Interviewer: The target is a DUF4410 domain-containing protein from Niabella, possibly just one domain of it: MKGLRTVVLLITLLVIGNTIKGQQFLQQGSKIYVSSVNKQEHAGTVKDEMIRQLEEWGYWKVVRSKKEADLVLDLNVQTHRGMTAWSWGGVTVRAAASIEDPSGETLWQSREYRANPNGTNGFNTAQATVRKIVGEMQKRFGRER

The starting design is this 84-residue minibinder: GLYEELIEILDSGEKNIATIHNKLMSVLYKYSDQSSDIKYKMRIEKLINKIEKFADKYYEKEDEEALQKFIEEVKEAVEEFKNQ

A model of the two together, with the target as the first chain:
């Protein structure tokens, strides 16, 4: 009976240890690389804005190369015209982010956000969408000072 | 079609609300972008708005009850959309 309990405890600790090891990369101070593979009209703007807001937040250190990184943030950006033309809103931007460890395992994935045009001029949907994603990250990871 | 693709996602056994939501959005925008029927596009937009509201309601709860309620409410909205 003691041998069975010991084996169960070791298996449990192994599973917990592997999960904690992956999640430790998400801690404050880790190096993060922002990636966007699609070439949608606003994908470069969304990437640049994500880098800017992550640098402003300062939780992770944004790095210039994937090889330097502890984390890769992958942006999936889509843009739509047409649906908003009838509401005089212009362009809808949809984006979601996922964070992967160096082995390519997904550690965290955001909900997809979009910014809908309103009926006024000058709406910047790319900045608004990034703010929603970063806001989700701040709630999830920034709970402690 | 649209209905079958949406139900397939909802019945997939996926446990992550963000994953379900993001797949649903991908399918909905695909069908909207392929259509030239403005009334149909507007119906899809209304469904997208409903699903976003359900995600807002359930996403942060992060438990099995919230997942099941999200799936049920989305299914109800999808059935309502189909019957219009």
């Amino acid at each position: 009976m003691k041998g069975l309990r010991t084996v169960v405890l070791l298996i449990t600790l192994l599973v917990i240890g592997n999960t904690i090891k992956g999640q430790q990369f998400l801690q404050q101070g880790s190096k993060i690389y922002v990636s966007s593979v699609n070439k949608q009209e606003h994908a470069g703007t969304v990437k640049d804005e994500m880098i800017r807001q992550l640098e402003e937040w300062g939780y992770w250190k944004v790095v210039r190369s994937k090889k330097e990184a502890d984390l890769v943030l992958d942006l999936n950006v889509q843009t739509h015209r047409g649906m908003t033309a009838w509401s005089w809103g212009g362009v809808t931007v949809r984006a979601a982010a996922s964070i992967e460890d160096p082995s390519g395992e997904t550690l965290w994935q955001s909900r997809e956000y979009r910014a809908n045009p309103n009926g006024t001029n000058g709406f910047n949907t790319a900045q608004a969408t990034v703010r929603k994603i970063v806001g989700e990250m701040q709630k999830r990871f920034g709970r402690e000072r | 079609g649209l209905y079958e693709e949406l139900i397939e996602i909802l019945d997939s056994g996926e446990k992550n609300i963000a994953t379900i939501h993001n797949k649903l959005m991908s399918v909905l925008y695909k069908y909207s972008d392929q259509s030239s029927d403005i009334k149909y596009k507007m119906r899809i937009e209304k469904l997208i708005n409903k699903i976003e509201k359900f995600a807002d309601k359930y996403y942060e709860k992060e438990d099995e009850e919230a997942l099941q309620k999200f799936i049920e409410e989305v299914k109800e909205a999808v059935e309502e959309f189909k019957n219009q």

How does it sit?

Designer: All the structures and outcomes we discuss are computed, not measured. Residues we number above 70 are the target's, and the rest are the binder's.

On the binder's second helix, A18, H21, N22 and M25 lie against the target loop carrying R111 and E112, while Y29 and D33 reach the strand residue H80. On the third helix, E45 and E52 form salt bridges with the target's R114, and D56 with R111. In the following loop, Y59 and E60 meet a target helix at E136 and K139.

Interviewer: Up, down or flat: what does N22W+D33Q+I38E do to predicted binding?

Designer: Down, so the starting design stays. N22 hydrogen-bonds to the backbone of the target's S110 and E112. Tryptophan gives that up and lies against N76, Q78, R94 and A96. Q33 still bonds to H80, and E38 has no steady contact. New hydrogen bonds appear elsewhere, but the E45 salt bridge to R114 goes. The bulky ring may shift the fit, though it is not tested alone.

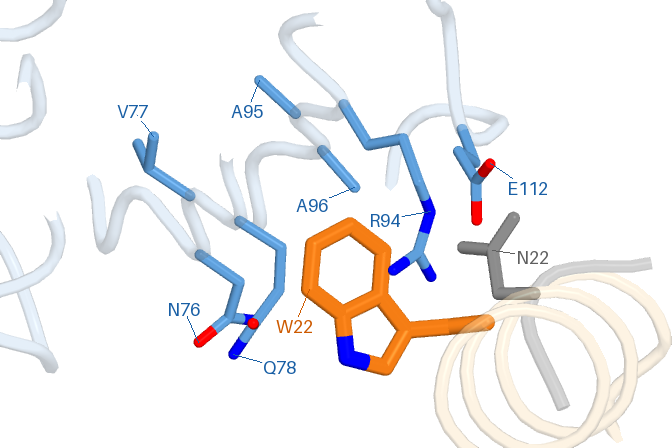
N22W beside target residues N76, Q78, R94, A96 and E112, with the old side chain gray, the new one orange and the target's residues blue. Dashes in these pictures mark polar contacts in a single prediction; a bond that most other predictions lack is treated as absent in the text.

Interviewer: Should H21F bind worse than the best design so far?

Designer: No, it is predicted to bind better, and it carries forward. Both rings, on the second helix, rest against the target's R111 and E112. With the partners unchanged, I infer that the less polar phenylalanine better suits the hydrocarbon stretches of those long side chains.

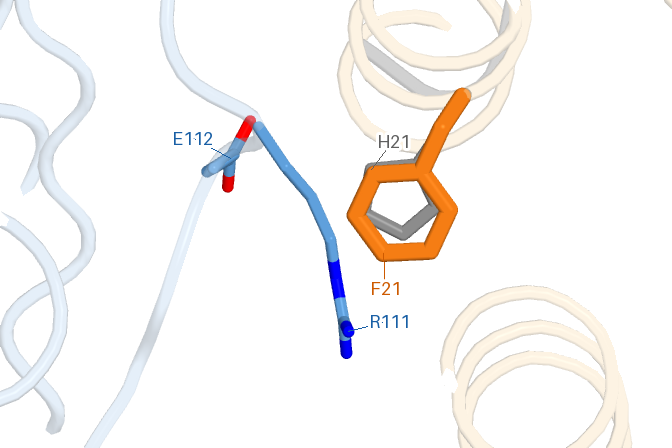
H21F with target residues R111 and E112.

Interviewer: Would I48L be expected to raise or lower binding?

Designer: Lower it, most likely, so I48 stays. Either side chain, on the third helix, only grazes the target's R114, and the contacts don't explain the drop.

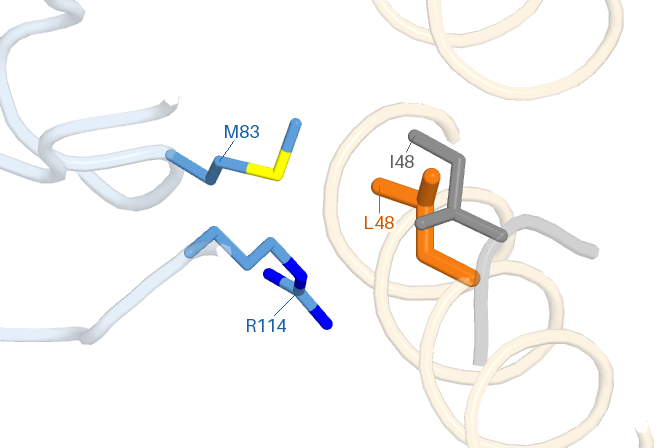
I48L with target residues M83 and R114.

Interviewer: Is N22K+K41L+D56N tolerated without loss of affinity?

Designer: No, the predicted loss is large, and no reliable binding arrangement emerges. K41 only brushed M83, but N22 held the target backbone and D56 paired with R111. Neutralizing that acid while placing a lysine near the arginine could hurt, though the effects can't be separated.

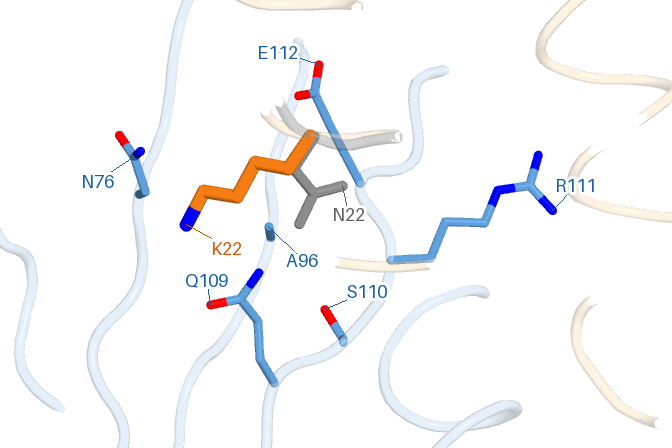
N22K near target residues S110, R111 and E112, with the variant laid onto the earlier design's pose.

Interviewer: I need something at least as good as the best design so far. Does Y29F clear that bar?

Designer: It roughly matches it in the prediction, so the H21F design stays. Removing the hydroxyl costs a hydrogen bond to the target's R114, but the ring still lies against H80 and R94 and now against R114 too. The hydroxyl seems dispensable.

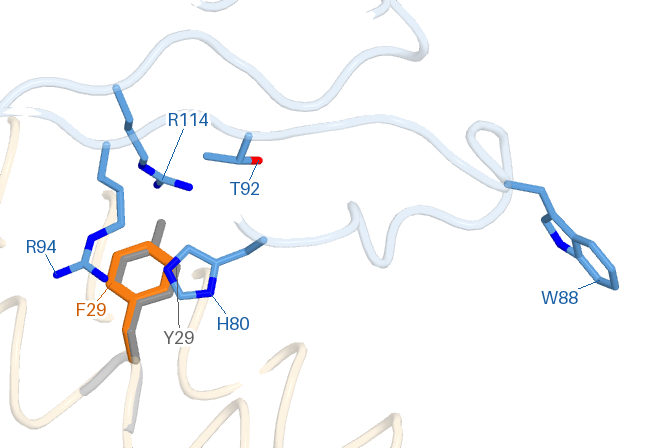
Y29F with target residues H80, R94 and R114.

Interviewer: Would F21N+Y29H+E45Y strengthen the binder's grip?

Designer: No, the modelled grip is far weaker, with no dependable placement on the target. The variant removes the favorable F21 ring, makes the ring at 29 smaller and more polar, and takes away an acid paired with R114. Any of these could contribute.

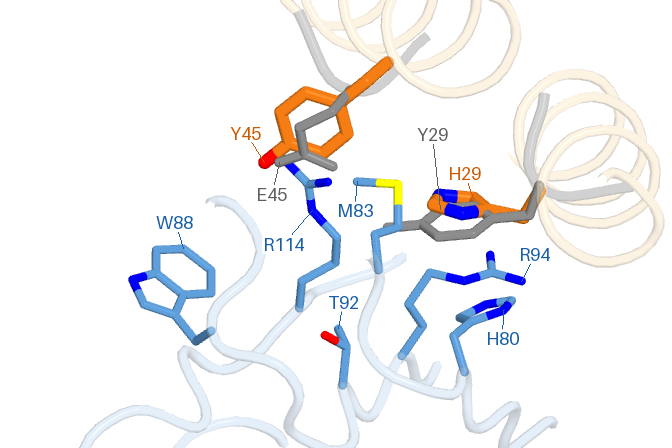
Y29H and E45Y with target residues H80, M83, R94 and R114.

Interviewer: Is predicted binding up, down or flat with E52A?

Designer: Down sharply. E52, on the third helix, lay along the target's R114 and formed a salt bridge with it, whereas alanine only skims R111. The bridge from E45 to R114 disappears as well, suggesting that E52 holds the arginine where E45 can reach it.

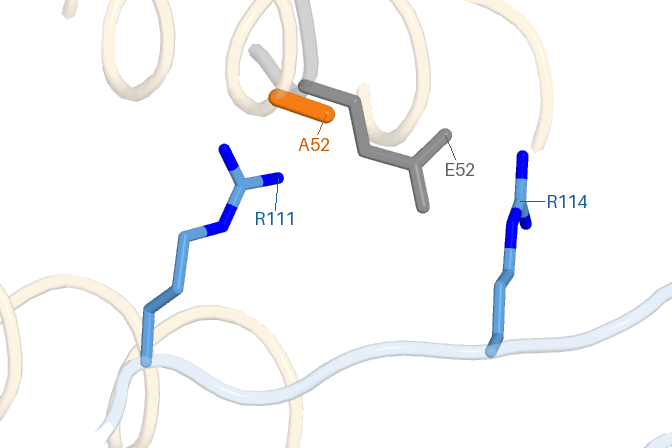
E52A with target residues R111 and R114.

Interviewer: Should E45F+I48Q bind worse than the best design so far?

Designer: Yes, far worse by prediction, and its position on the target is uncertain. E45 touched M83 and paired with R114, and phenylalanine cannot supply that charge. But I48 also changes, and it has proved sensitive despite scarcely touching the target.

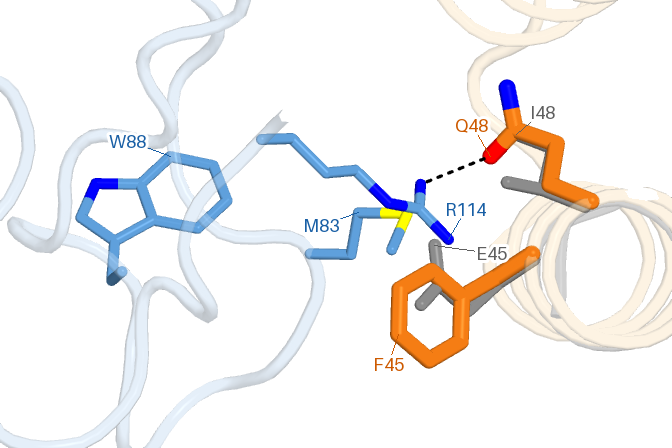
E45F and I48Q with target residues M83, W88 and R114.

Interviewer: Would you expect A18N+N49W to raise or lower binding?

Designer: Raise it, most likely, and both mutations carry forward. A18, on the second helix, simply rested against the target's R111. Asparagine keeps that contact, touches S110, and hydrogen-bonds to the Q109 backbone and to E136, which loses its bond to Y59. On the third helix, W49 gives up the hydrogen bond N49 made to R114. The new bonds at 18 are a plausible source of the gain, but neither mutation is isolated.

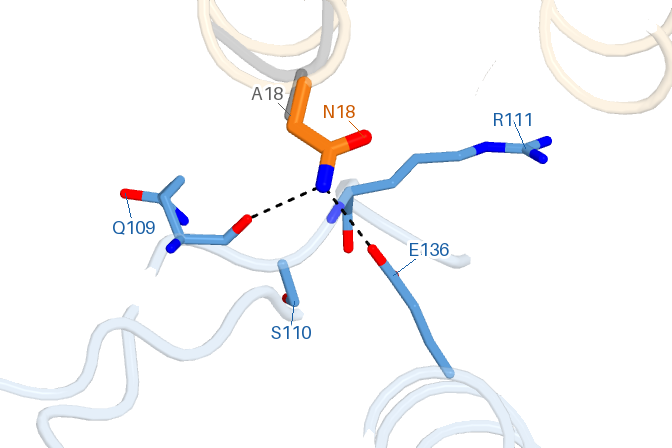
A18N with target residues Q109, S110, R111 and E136.

Interviewer: Is N22L+E60R tolerated?

Designer: No, predicted affinity falls steeply and no convincing complex forms. Leucine is close to asparagine in size, but its side chain cannot hydrogen-bond to the target backbone. In the binder's loop, E60R also puts a positive charge where glutamate grazed K139. Either could be costly.

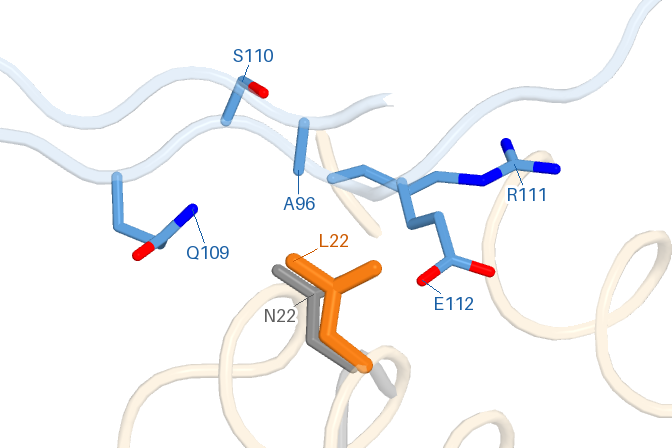
N22L near target residues S110, R111 and E112, with the variant laid onto the earlier design's pose.

Interviewer: Does Y29I+Y59F at least equal the best design so far?

Designer: No, it is predicted to fall short. Isoleucine keeps the target's R94 but loses H80 and R114. F59 leaves E136 and only brushes R111, and M25 comes away from E112. A branched side chain may cover less than a ring at 29, though the missing hydroxyl at 59 may matter too.

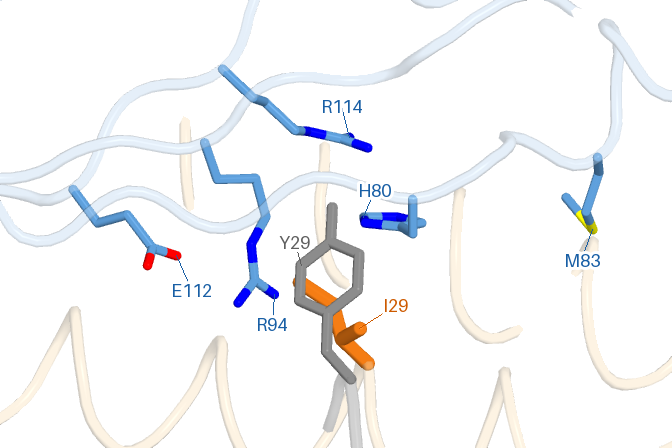
Y29I with target residues H80, R94, E112 and R114.

Interviewer: Would G13E+Y29F+E60G tighten the grip?

Designer: Yes, modelled binding strengthens, and all three carry forward. The loop residues E13 and G60 make no steady target contact, and F29 lies against H80, R94 and R114. Meanwhile Y59 gains contact with the target's Y113 and hydrogen bonds to the backbone of G135 and E136. Y29F alone was neutral earlier, so perhaps a flexible glycine lets neighboring Y59 settle in, but no variant isolates that.

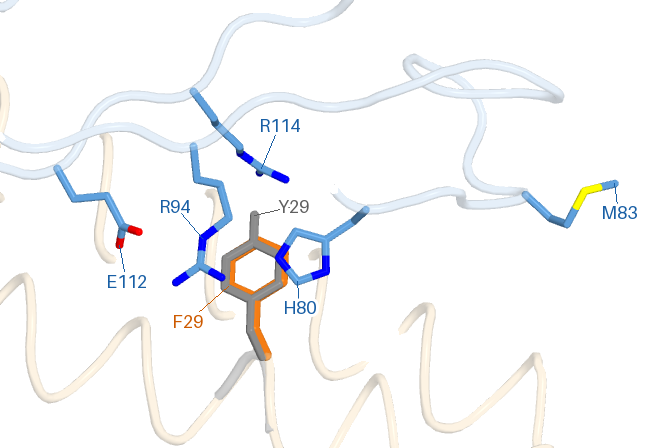
Y29F with target residues H80, M83, R94 and R114.

Interviewer: Up, down or flat for N22Q+A55V?

Designer: Far down, in the prediction. Glutamine keeps the amide but is one carbon longer, and it touches E112 without bonding to the target backbone. N18 also trades its bonds to Q109 and E136 for one to S110. V55 rests against R111 as alanine did. I suspect the amide's reach matters, although valine's bulk may share the blame.

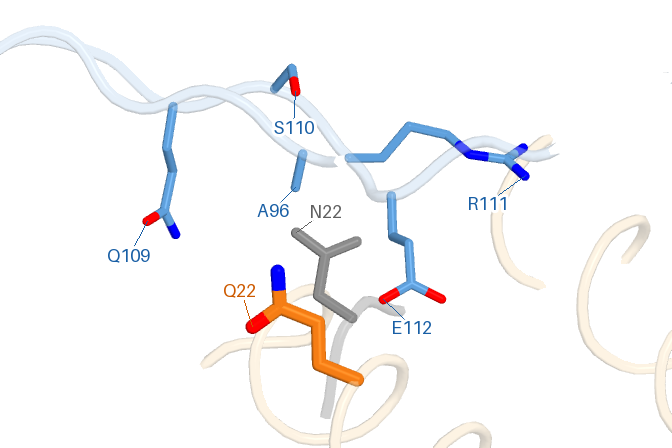
N22Q with target residues S110, R111 and E112.

Interviewer: Should N22L+F29D+E45D bind worse than the best design so far?

Designer: Yes, it is expected to be much worse, with no trustworthy pose. It removes the amide that held the target backbone, swaps the ring against H80 and R94 for a small acid, and shortens the acid reaching R114. Their shares are unknown.

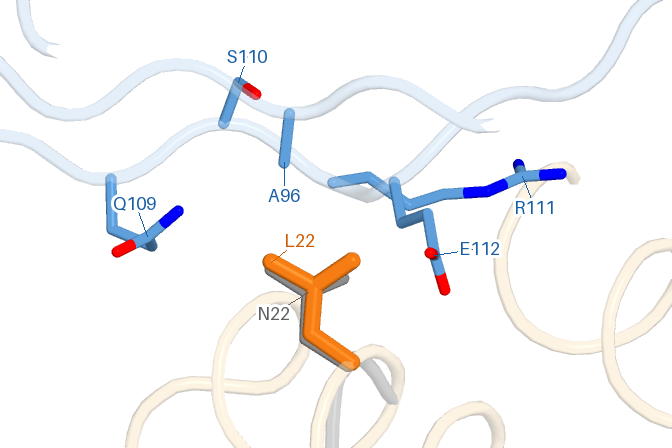
N22L near target residues A96, S110 and E112, with the variant laid onto the earlier design's pose.

Interviewer: Would E52M be expected to raise or lower binding?

Designer: Lower it greatly, leaving no well-defined complex. Methionine has length like glutamate's but cannot form the salt bridge with the target's R114. Taken with alanine, this suggests the position needs charge as well as reach.

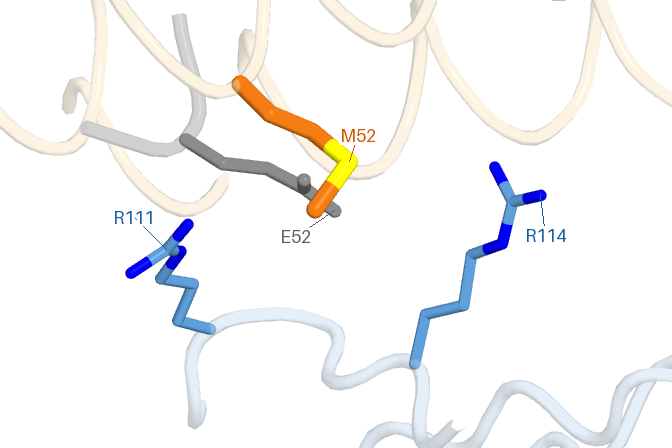
E52M with target residues R111 and R114.

Interviewer: Is N22K+F29Y tolerated without loss of affinity?

Designer: No, the computed loss is large and the binder's placement is unreliable. Tyrosine and phenylalanine at 29 performed alike earlier, so suspicion falls on the lysine, which replaces a short backbone-binding amide with a long positive side chain beside the target's R111.

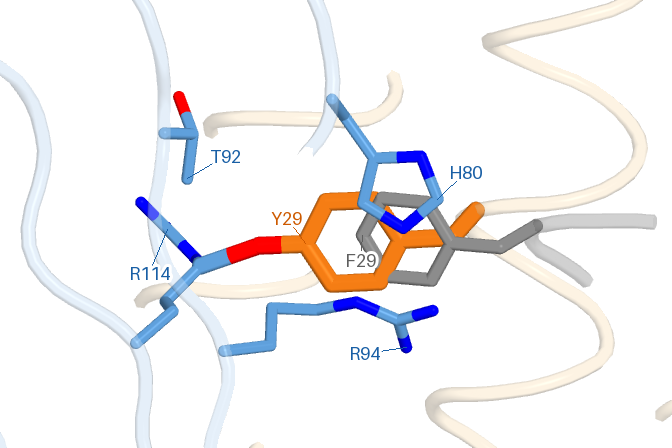
F29Y with target residues H80, T92, R94 and R114.

Interviewer: Does I48M+E62K measure up to the best design so far?

Designer: No, predicted binding falls short. E62, in the binder's loop, formed a salt bridge with R140 on the target helix. Lysine puts like charges together, and Y59 loses Y113. Repulsion is plausible, but M48, which still only grazes R114, may contribute, since leucine there also hurt.

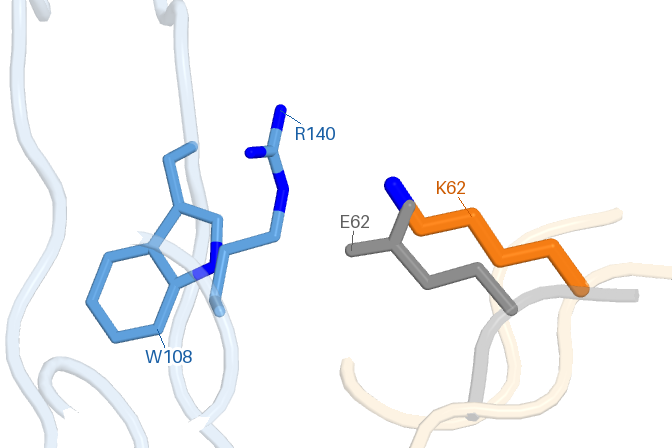
E62K with target residues W108 and R140.

Interviewer: Would N22K+E52M+E62D strengthen the grip?

Designer: No, the predicted grip is far weaker and the binder sits differently. K22 now touches the target's G89, M52 touches P117, and D62 has no steady partner. The original residues' backbone bonds and salt bridges are gone, and E52M was already very damaging alone.

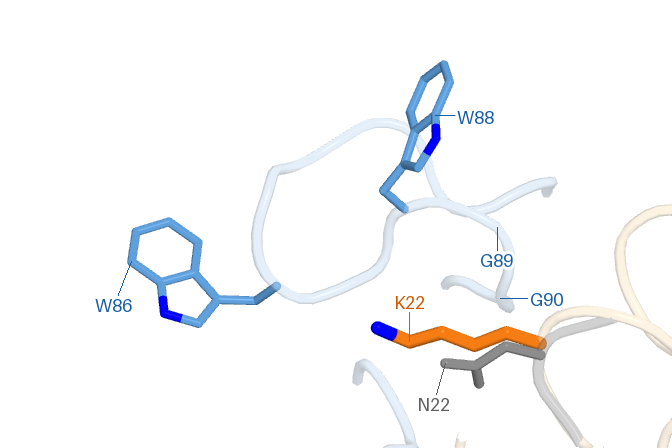
N22K near target residues W86, W88, G89 and G90, with the old binder laid onto the new pose.

Interviewer: Which design comes out best overall?

Designer: The one carrying G13E+A18N+H21F+Y29F+N49W+E60G. It is predicted to bind far better than the start, with a confidently modelled interface in which W49 now lies against the target's W86.

Its sequence is: GLYEELIEILDSEEKNINTIFNKLMSVLFKYSDQSSDIKYKMRIEKLIWKIEKFADKYYGKEDEEALQKFIEEVKEAVEEFKNQ

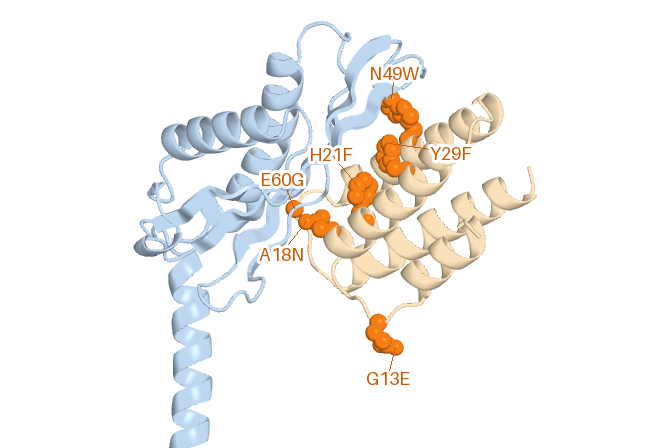
The whole final complex, with the target pale blue, the binder pale orange and the side chains that differ from the start as orange spheres.

Interviewer: What does this target want from a binder?

Designer: The predictions favor acids facing its arginines, most clearly E52 against R114, with support from E45 against R114, D56 against R111 and E62 against R140. They favor short amides at binder positions 18 and 22 to meet the target backbone from Q109 to E112. Every variant replacing N22 fares worse, though each carries other mutations. They also favor rings: phenylalanine at 21 against R111 and E112, phenylalanine or tyrosine at 29 against H80 and R94, and tyrosine at 59 against the target helix.

They argue against uncharged side chains at 52 and, less directly, against lengthening N22 or placing positive charges beside the target's arginines. They also favor leaving I48 alone, even though it hardly touches the target.